The target was a type II toxin-antitoxin system VapC family toxin from Actinomycetes: MTGLLLDTHVVLWLLDGSPRLGERARERITAGEVVFFSGASAWEMSIKANLGKLALPADLDEVIERSGLRDLPVTRRHALASGHTVLPHRDPFDAILVAQATAERLTLLTADEKLLSALPGAVDATR

The starting binder was a nanobody, numbered here sequentially rather than by an antibody scheme: QVQLQESGGGLVQAGGSLRLSCAASGTIYLPLIMGWYRQAPGKERELVASISVLGTTNYADSVKGRFTISRDNAKNTVYLQMNSLKPEDTAVYYCAVSFRVPGGGGERYYYWGQGTQVTVSS

Co-folded model of the target and the binder:
Amino acid sequence: MTGLLLDTHVVLWLLDGSPRLGERARERITAGEVVFFSGASAWEMSIKANLGKLALPADLDEVIERSGLRDLPVTRRHALASGHTVLPHRDPFDAILVAQATAERLTLLTADEKLLSALPGAVDATR
Amino acid sequence: QVQLQESGGGLVQAGGSLRLSCAASGTIYLPLIMGWYRQAPGKERELVASISVLGTTNYADSVKGRFTISRDNAKNTVYLQMNSLKPEDTAVYYCAVSFRVPGGGGERYYYWGQGTQVTVSS
Repeated sequence: MTGLLLDTHVVLWLLDGSPRLGERARERITAGEVVFFSGASAWEMSIKANLGKLALPADLDEVIERSGLRDLPVTRRHALASGHTVLPHRDPFDAILVAQATAERLTLLTADEKLLSALPGAVDATR
Repeated sequence: QVQLQESGGGLVQAGGSLRLSCAASGTIYLPLIMGWYRQAPGKERELVASISVLGTTNYADSVKGRFTISRDNAKNTVYLQMNSLKPEDTAVYYCAVSFRVPGGGGERYYYWGQGTQVTVSS
């Protein structure tokens, strides 16, 4: 499988039209590569929305689908592999995204400096 | 092919109201951003208001408090409620949308409507 995997913030920036998403990253996302949305990001978004930290439309699942993003389920393989991801203070959602990108040979787009340093193939979403 | 159908323009007296609408058809995808731009004779086209698929809005300073943008994702339609209209609001108003289309090698686009005239008389 080839394509792009967006981290949670990058998905939100794309959907919201945020200038935080860099021009080159935006061009790459729109250039016809397959772009994946992880179940880990959906879970993180759901938690943040329930805590009042993120406003989401009631029909988020359909919004994601109709925005042209492909579903990437979190499998047992992804979850077990995420325990081997070396991050100084683990964010479990980041660990799963890194495990998925590695296992599925996807390019992770992120603005997280720690992930950019830890995963040589990751792309800076602010550029 | 994506088609934009604008409606709601016309002639109105100052202080009046108009409601513009723009429906996007010819696609199953939602525009990520929908918005309204305007251009008066001899002036550059300027953003009036925009709304993201998540509902985040932006307004030009000149219309804040008077204009309200909204969208209906089920109908792929954006609306601009224009209240307390002033002669300086006179312009051609253009609907604009942007998309992301999966798996295509082609363009992921900004589409523009043909424009609808709004004229505000004293």

The site spanned helices and adjoining loops on the target. The binder's CDR2 lay against target L15 and D16, while CDR1 and framework residues N73 and N76 gathered around target R66. CDR3 reached toward target I29, V35 and G68. All structures and binding changes described here were computed, not measured.

## S52H

Binder S52, in CDR2, packed against target D16 and hydrogen-bonded to it. With S52H, predicted binding was worse than that of the starting design. The histidine lay against target D16 and G17 in a shifted pose, and the unreplaced hydrogen bond was a likely cost.

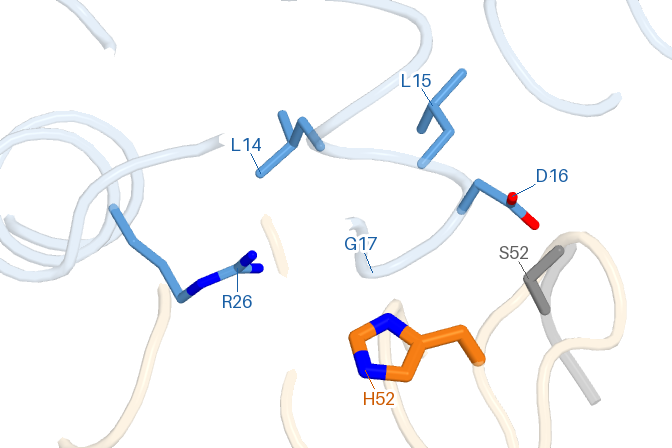
S52H, with the old side chain in gray, the new one in orange and target residues, including D16 and G17, in blue. Throughout, dashed lines are the polar contacts of just the one model drawn; the text goes by what most predictions agree on, which may be fewer bonds.

## Y29V, L30I, T56V and R100Y

Binder Y29 rested on target R66 and G68, and L30 on target V63 and R66. T56 hydrogen-bonded to target D16, and R100 to the backbone of target I29, E33 and G68. Carrying all four edits, the modelled complex appeared less stable than the running best. The pose moved, both valines made only glancing contact, and Y100 settled on target L14 and R26. Lost hydrogen bonds may have mattered, but no edit was isolated.

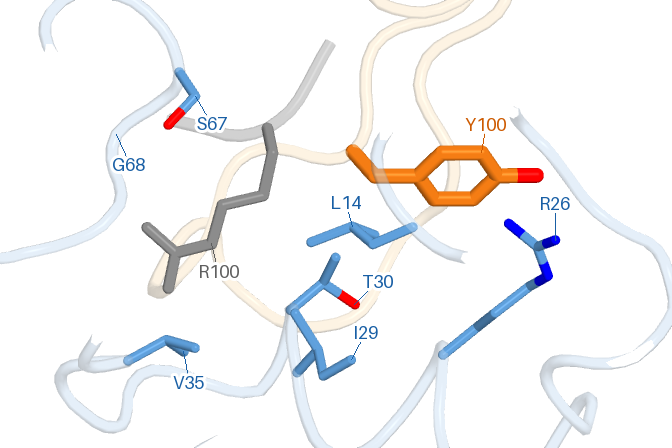
R100Y among target L14, R26, I29 and G68.

## S52G and T56D

Binder S52 and T56 both hydrogen-bonded to target D16. The mutant's predicted binding was judged far worse, and no reliable pose emerged. Glycine has no hydroxyl to offer, and a second carboxylate would plausibly repel target D16.

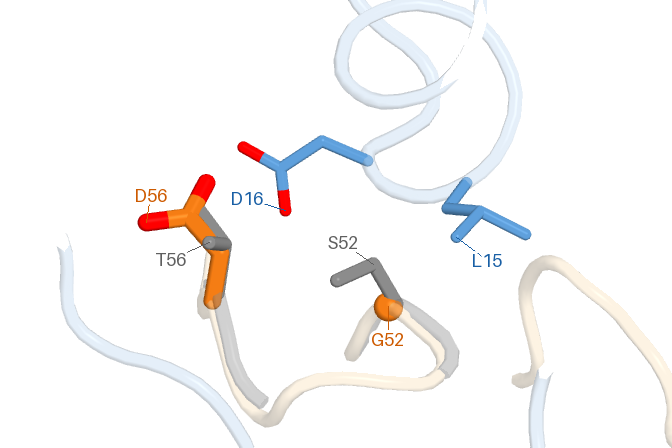
S52G and T56D near target L15 and D16, with the mutant laid onto the earlier pose.

## G104K

Binder G104, in CDR3, only grazed target A31 and G32. G104K left the predicted association about the same and was not kept. The lysine merely brushed target G32, apparently finding no partner for its charge.

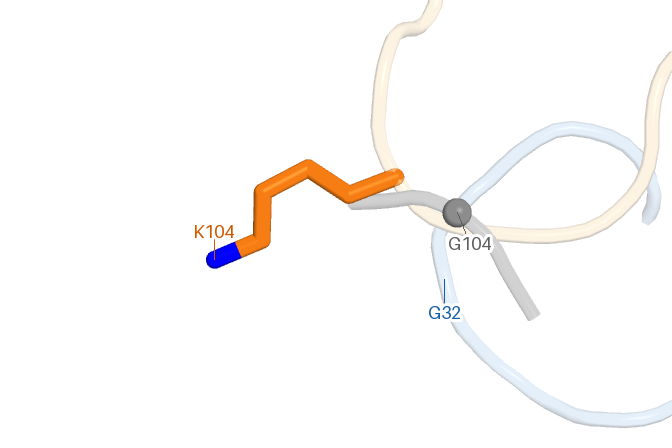
G104K beside target G32.

## Y29L, L30E, R100N and G104H

Binder Y29 and L30 leaned on target R66, R100 bonded to the target backbone, and G104 sat at the margin. With these edits, the binder likely ranked alongside the running best, which stayed in place. In a shifted pose, E30 formed a salt bridge with target R66, while the other new residues hardly made contact. Binder P102 gained packing on target I29, V35 and L69, so gains may have offset losses.

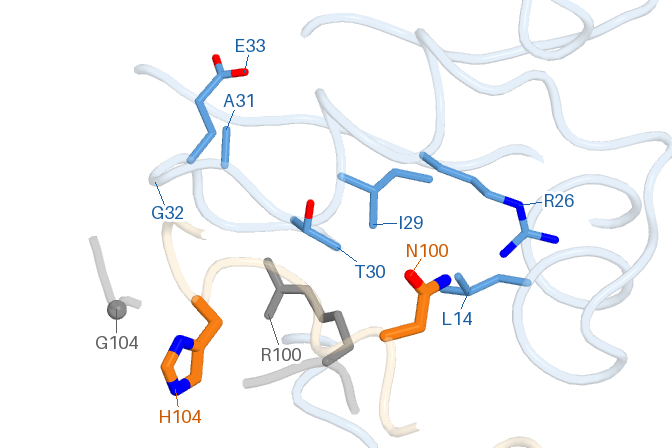
R100N and G104H near target L14, R26 and T30.

## I33L and L54A

Binder I33 packed on target G17, and L54 on target L15, D16 and P57. Predicted binding was worse than that of the running best. L33 had no lasting contact, and A54 gained a backbone hydrogen bond to target L15 but fell short of P57. Binder S52 switched to bonding with the backbone of target L15 and D16. Thinner packing at either edited position could explain the decline.

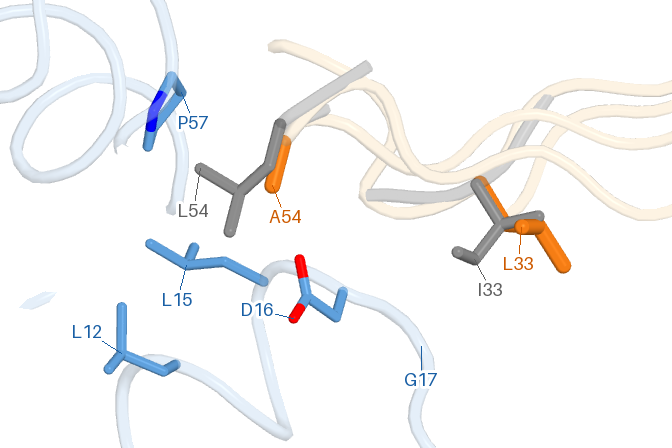
L54A and I33L near target L15, G17 and P57.

## L54H

This edit changed only binder L54, the leucine against target L15, D16 and P57. The modelled complex appeared far less stable and had no dependable pose. A polar, rigid ring probably suited this largely hydrophobic spot poorly.

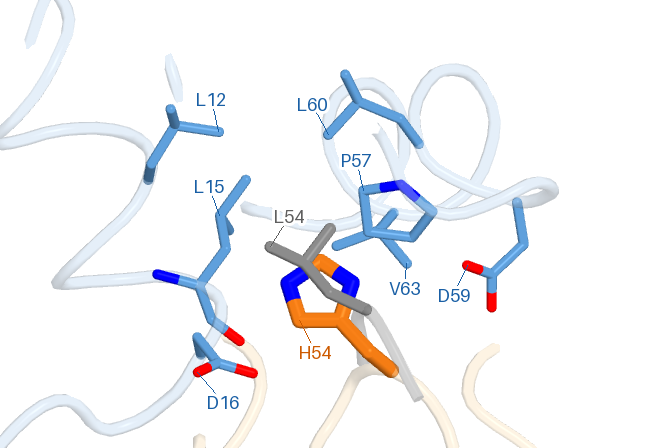
L54H among target L12, L15, D16 and P57.

## L30S and R100V

Binder L30 packed on target V63 and R66, while R100 touched target V35 and bonded to the nearby backbone. Predicted binding was judged better, and this mutant became the running best. S30 kept the backbone hydrogen bond to target R66 and added another hydrogen bond to it. V100 packed on target L14 and T30, and binder P102 gained target V35, though binder I28 lost its bond to R66. A compact hydrophobe may have let CDR3 settle better, but the two edits shared the credit.

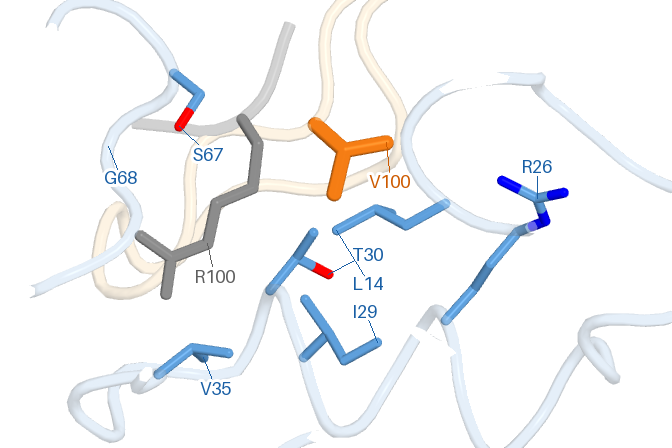
R100V among target L14, I29, T30 and V35.

## Y29F and T56I

Binder Y29 rested on target G68, and T56 hydrogen-bonded to target D16. Together, these edits greatly weakened the predicted association. F29 packed on target R66 and G68, and I56 still touched target D16 but could not bond to it. Each edit removed a hydroxyl, and the one facing the aspartate seemed the likelier loss.

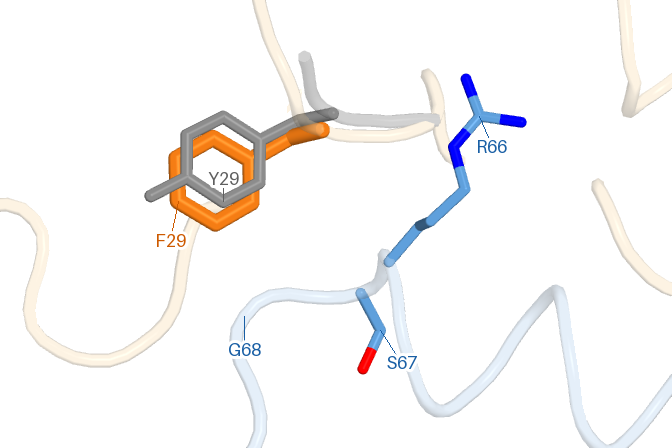
Y29F beside target R66, S67 and G68.

## S52G and V101F

Binder S52 bonded to target D16, whereas V101 only skimmed target T30 and S67. With these edits, the binder likely ranked far below the running best. G52 lost the bond, F101 made no firmer contact than valine, and binder P102 left target G68. Either the missing hydroxyl or the added bulk in CDR3 could have been responsible.

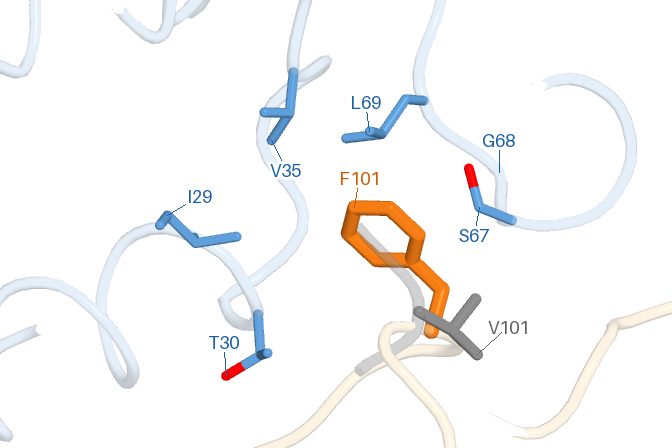
V101F near target T30, S67 and G68.

## L32D, I33V, L54A and G104R

Binder L32 packed on target L14, I33 on target G17 and L54 on target L15, D16 and P57, while G104 grazed target T30. Predicted binding was far worse, with no trustworthy pose. Trimming two hydrophobic side chains and putting a charge beside target L14 probably removed too much nonpolar contact.

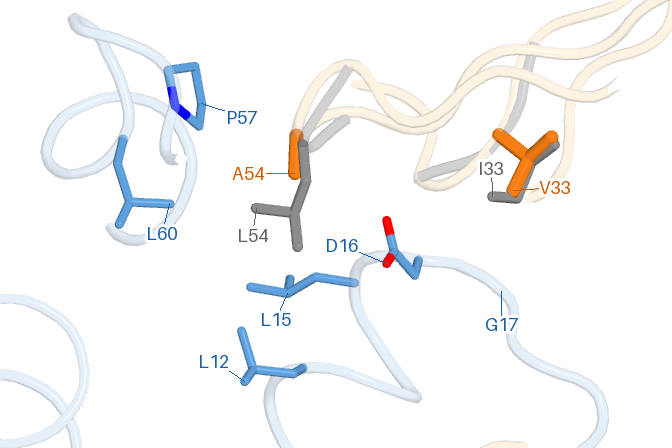
L54A and I33V near target L15, G17 and P57, with the mutant laid onto the earlier pose.

## Y29F, S30G, L54I and P102K

Binder Y29 touched target G68, S30 bonded to target R66, and L54 covered target L15, D16 and P57. P102 packed on target I29, V35, G68 and L69. The modelled complex appeared far less stable than the running best. The pose shifted and I54 kept leucine's partners, but the other three new residues were barely in contact. The combined losses in CDR1 and CDR3 offered a plausible explanation.

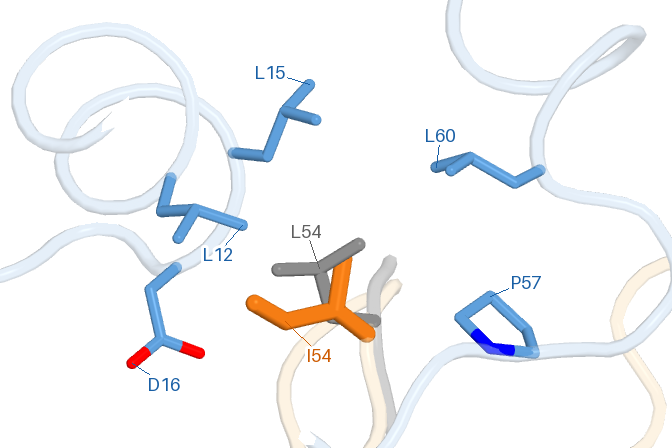
L54I against target L15, D16 and P57.

## V101I

Binder V101 lay lightly against target T30 and S67. The V101I mutant's predicted binding was judged better, making it the running best. The isoleucine itself only grazed target I29 and T30. However, binder G104 gained backbone hydrogen bonds to target T30 and A31, and L54 reached target L12, although S30 lost one bond to target R66. The benefit was probably indirect, through the way CDR3 lay.

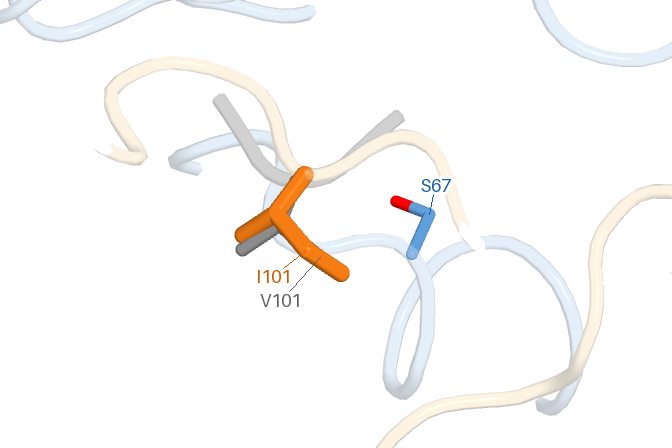
V101I near target S67.

## S30R, L32H, G105R and R108A

Binder S30 bonded to the backbone of target R66, and L32 packed on target L15. G105 made backbone bonds to target T30 and A31, and R108 formed a salt bridge with target E23. These edits weakened the predicted association. R30 paired with target E62 but brought like charge close to target R66. The other three new residues lost nearly all contact, and binder G104 lost its backbone bonds, leaving several possible causes.

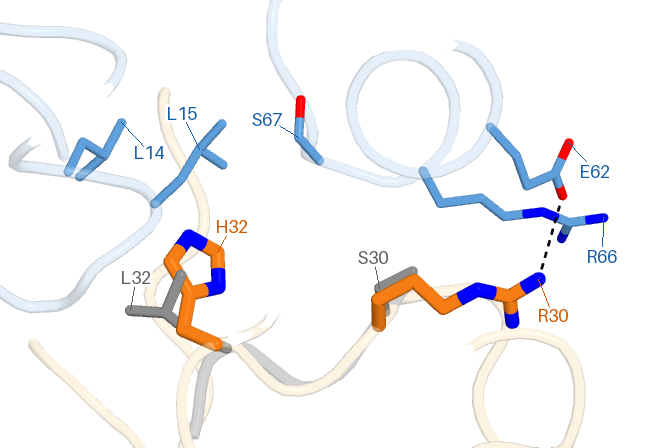
S30R and L32H near target L14, L15, E62 and R66.

## S52F

Binder S52 still hydrogen-bonded to target D16. With S52F alone, the binder likely ranked far below the running best. The ring packed on target L15, D16 and G17, the pose shifted, and binder P102 came off target I29 and V35. In this setting, the added packing apparently could not repay the lost bond and the displacement.

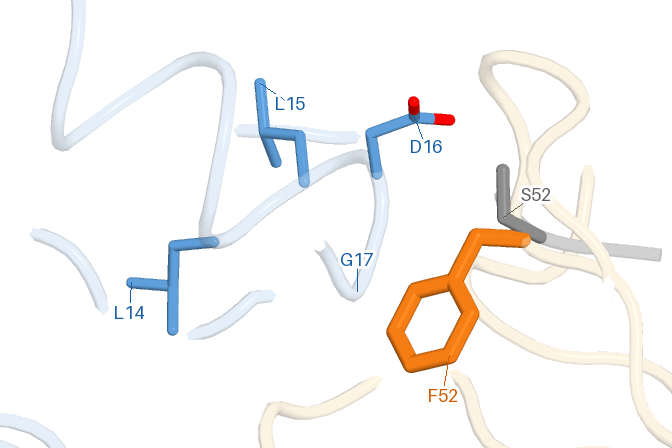
S52F against target L15, D16 and G17.

## L54K

Binder L54 now packed on target L12, L15, D16 and P57. Predicted binding with L54K was far worse, and no pose could be assigned with confidence. Despite the nearby aspartate, a charge among these hydrophobic residues was probably costly.

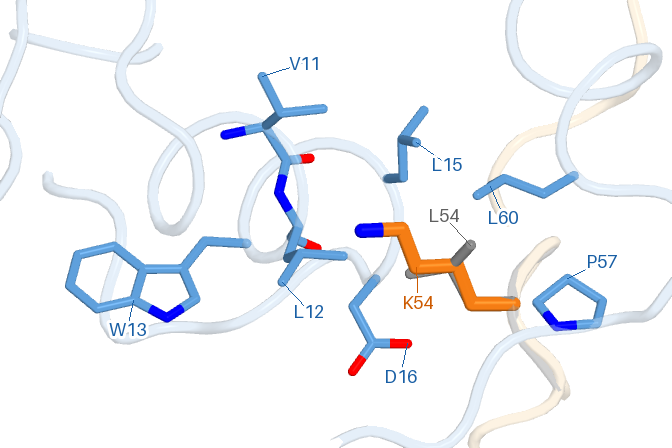
L54K near target L12, L15, D16 and P57, with the mutant laid onto the earlier pose.

## S52F, T56R, I101G and Y109N

Binder S52 and T56 both bonded to target D16, I101 grazed target I29 and T30, and Y109 had no persistent contact. The modelled complex appeared more stable, and this mutant became the running best.

In a shifted pose, R56 formed a salt bridge with target D16 and bonded to the backbone of D16 and G17, while F52 packed on target G17 and R26. G101 made backbone bonds to target I29 and G32, and N109 bonded to target T30 and the backbone of E27. Since S52F alone had fared badly, its companions evidently mattered. Arginine may have taken over the pairing with D16, freeing position 52 for packing.

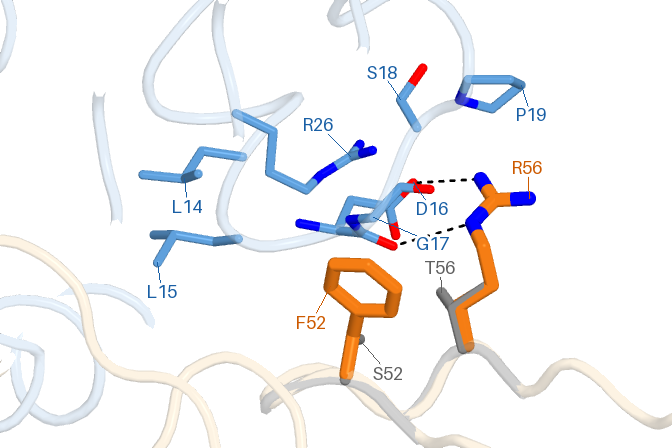
T56R and S52F near target D16, G17 and R26, with the old binder laid onto the new pose.

## S30I and G104K

Binder S30 again made both its hydrogen bonds to target R66, and G104 skimmed target T30, A31 and G32. Predicted binding was judged worse. I30 kept the backbone bond but traded the other for packing, K104 had no steady contact, and binder G101 lost its bond to target I29. G104K had been neutral earlier, which pointed tentatively to S30I, though the pose had since changed.

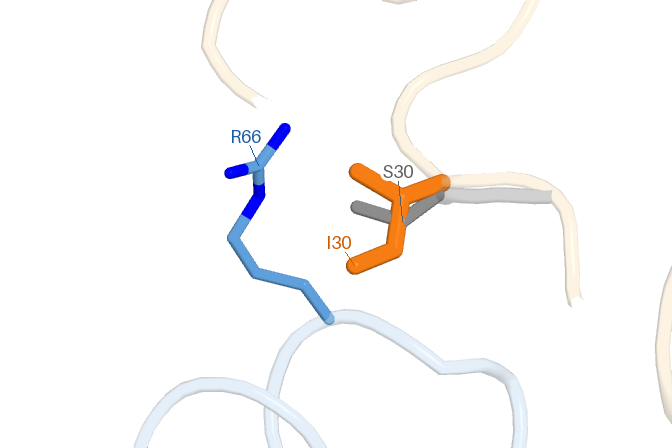
S30I beside target R66.

## What the target wanted

The best design overall carried L30S, S52F, T56R, R100V, V101G and Y109N, and its predicted binding was far better than at the start, with a confidently modelled interface: QVQLQESGGGLVQAGGSLRLSCAASGTIYSPLIMGWYRQAPGKERELVASIFVLGRTNYADSVKGRFTISRDNAKNTVYLQMNSLKPEDTAVYYCAVSFVGPGGGGERNYYWGQGTQVTVSS

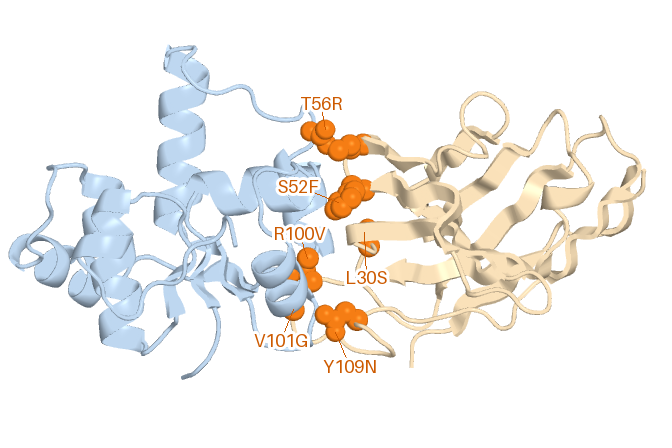
The final complex, with the target in pale blue, the binder in pale orange and side chains that differ from the start as orange spheres.

The predictions favored hydrophobic cover for target L14, L15, P57 and V63, supplied by binder L32, V53 and L54. Histidine or lysine at binder position 54 was strongly disfavored. Target D16 appeared to need a hydrogen-bond donor, finally arginine at binder position 56, and mutants with valine, isoleucine or aspartate there all ranked lower. Phenylalanine at binder position 52 was favored only alongside T56R, I101G and Y109N.

At target R66, the predictions favored hydrogen bonds from binder S30, N73 and N76, with Y29 resting on neighboring target G68. In CDR3, they favored a compact valine at position 100 against target L14, I29, V35 and L69, with P102 retained. Glycines at binder positions 101 and 105 and asparagine at 109 hydrogen-bonded along the target's E27 to G32 stretch, where adding a positive charge at binder position 104 brought no predicted benefit.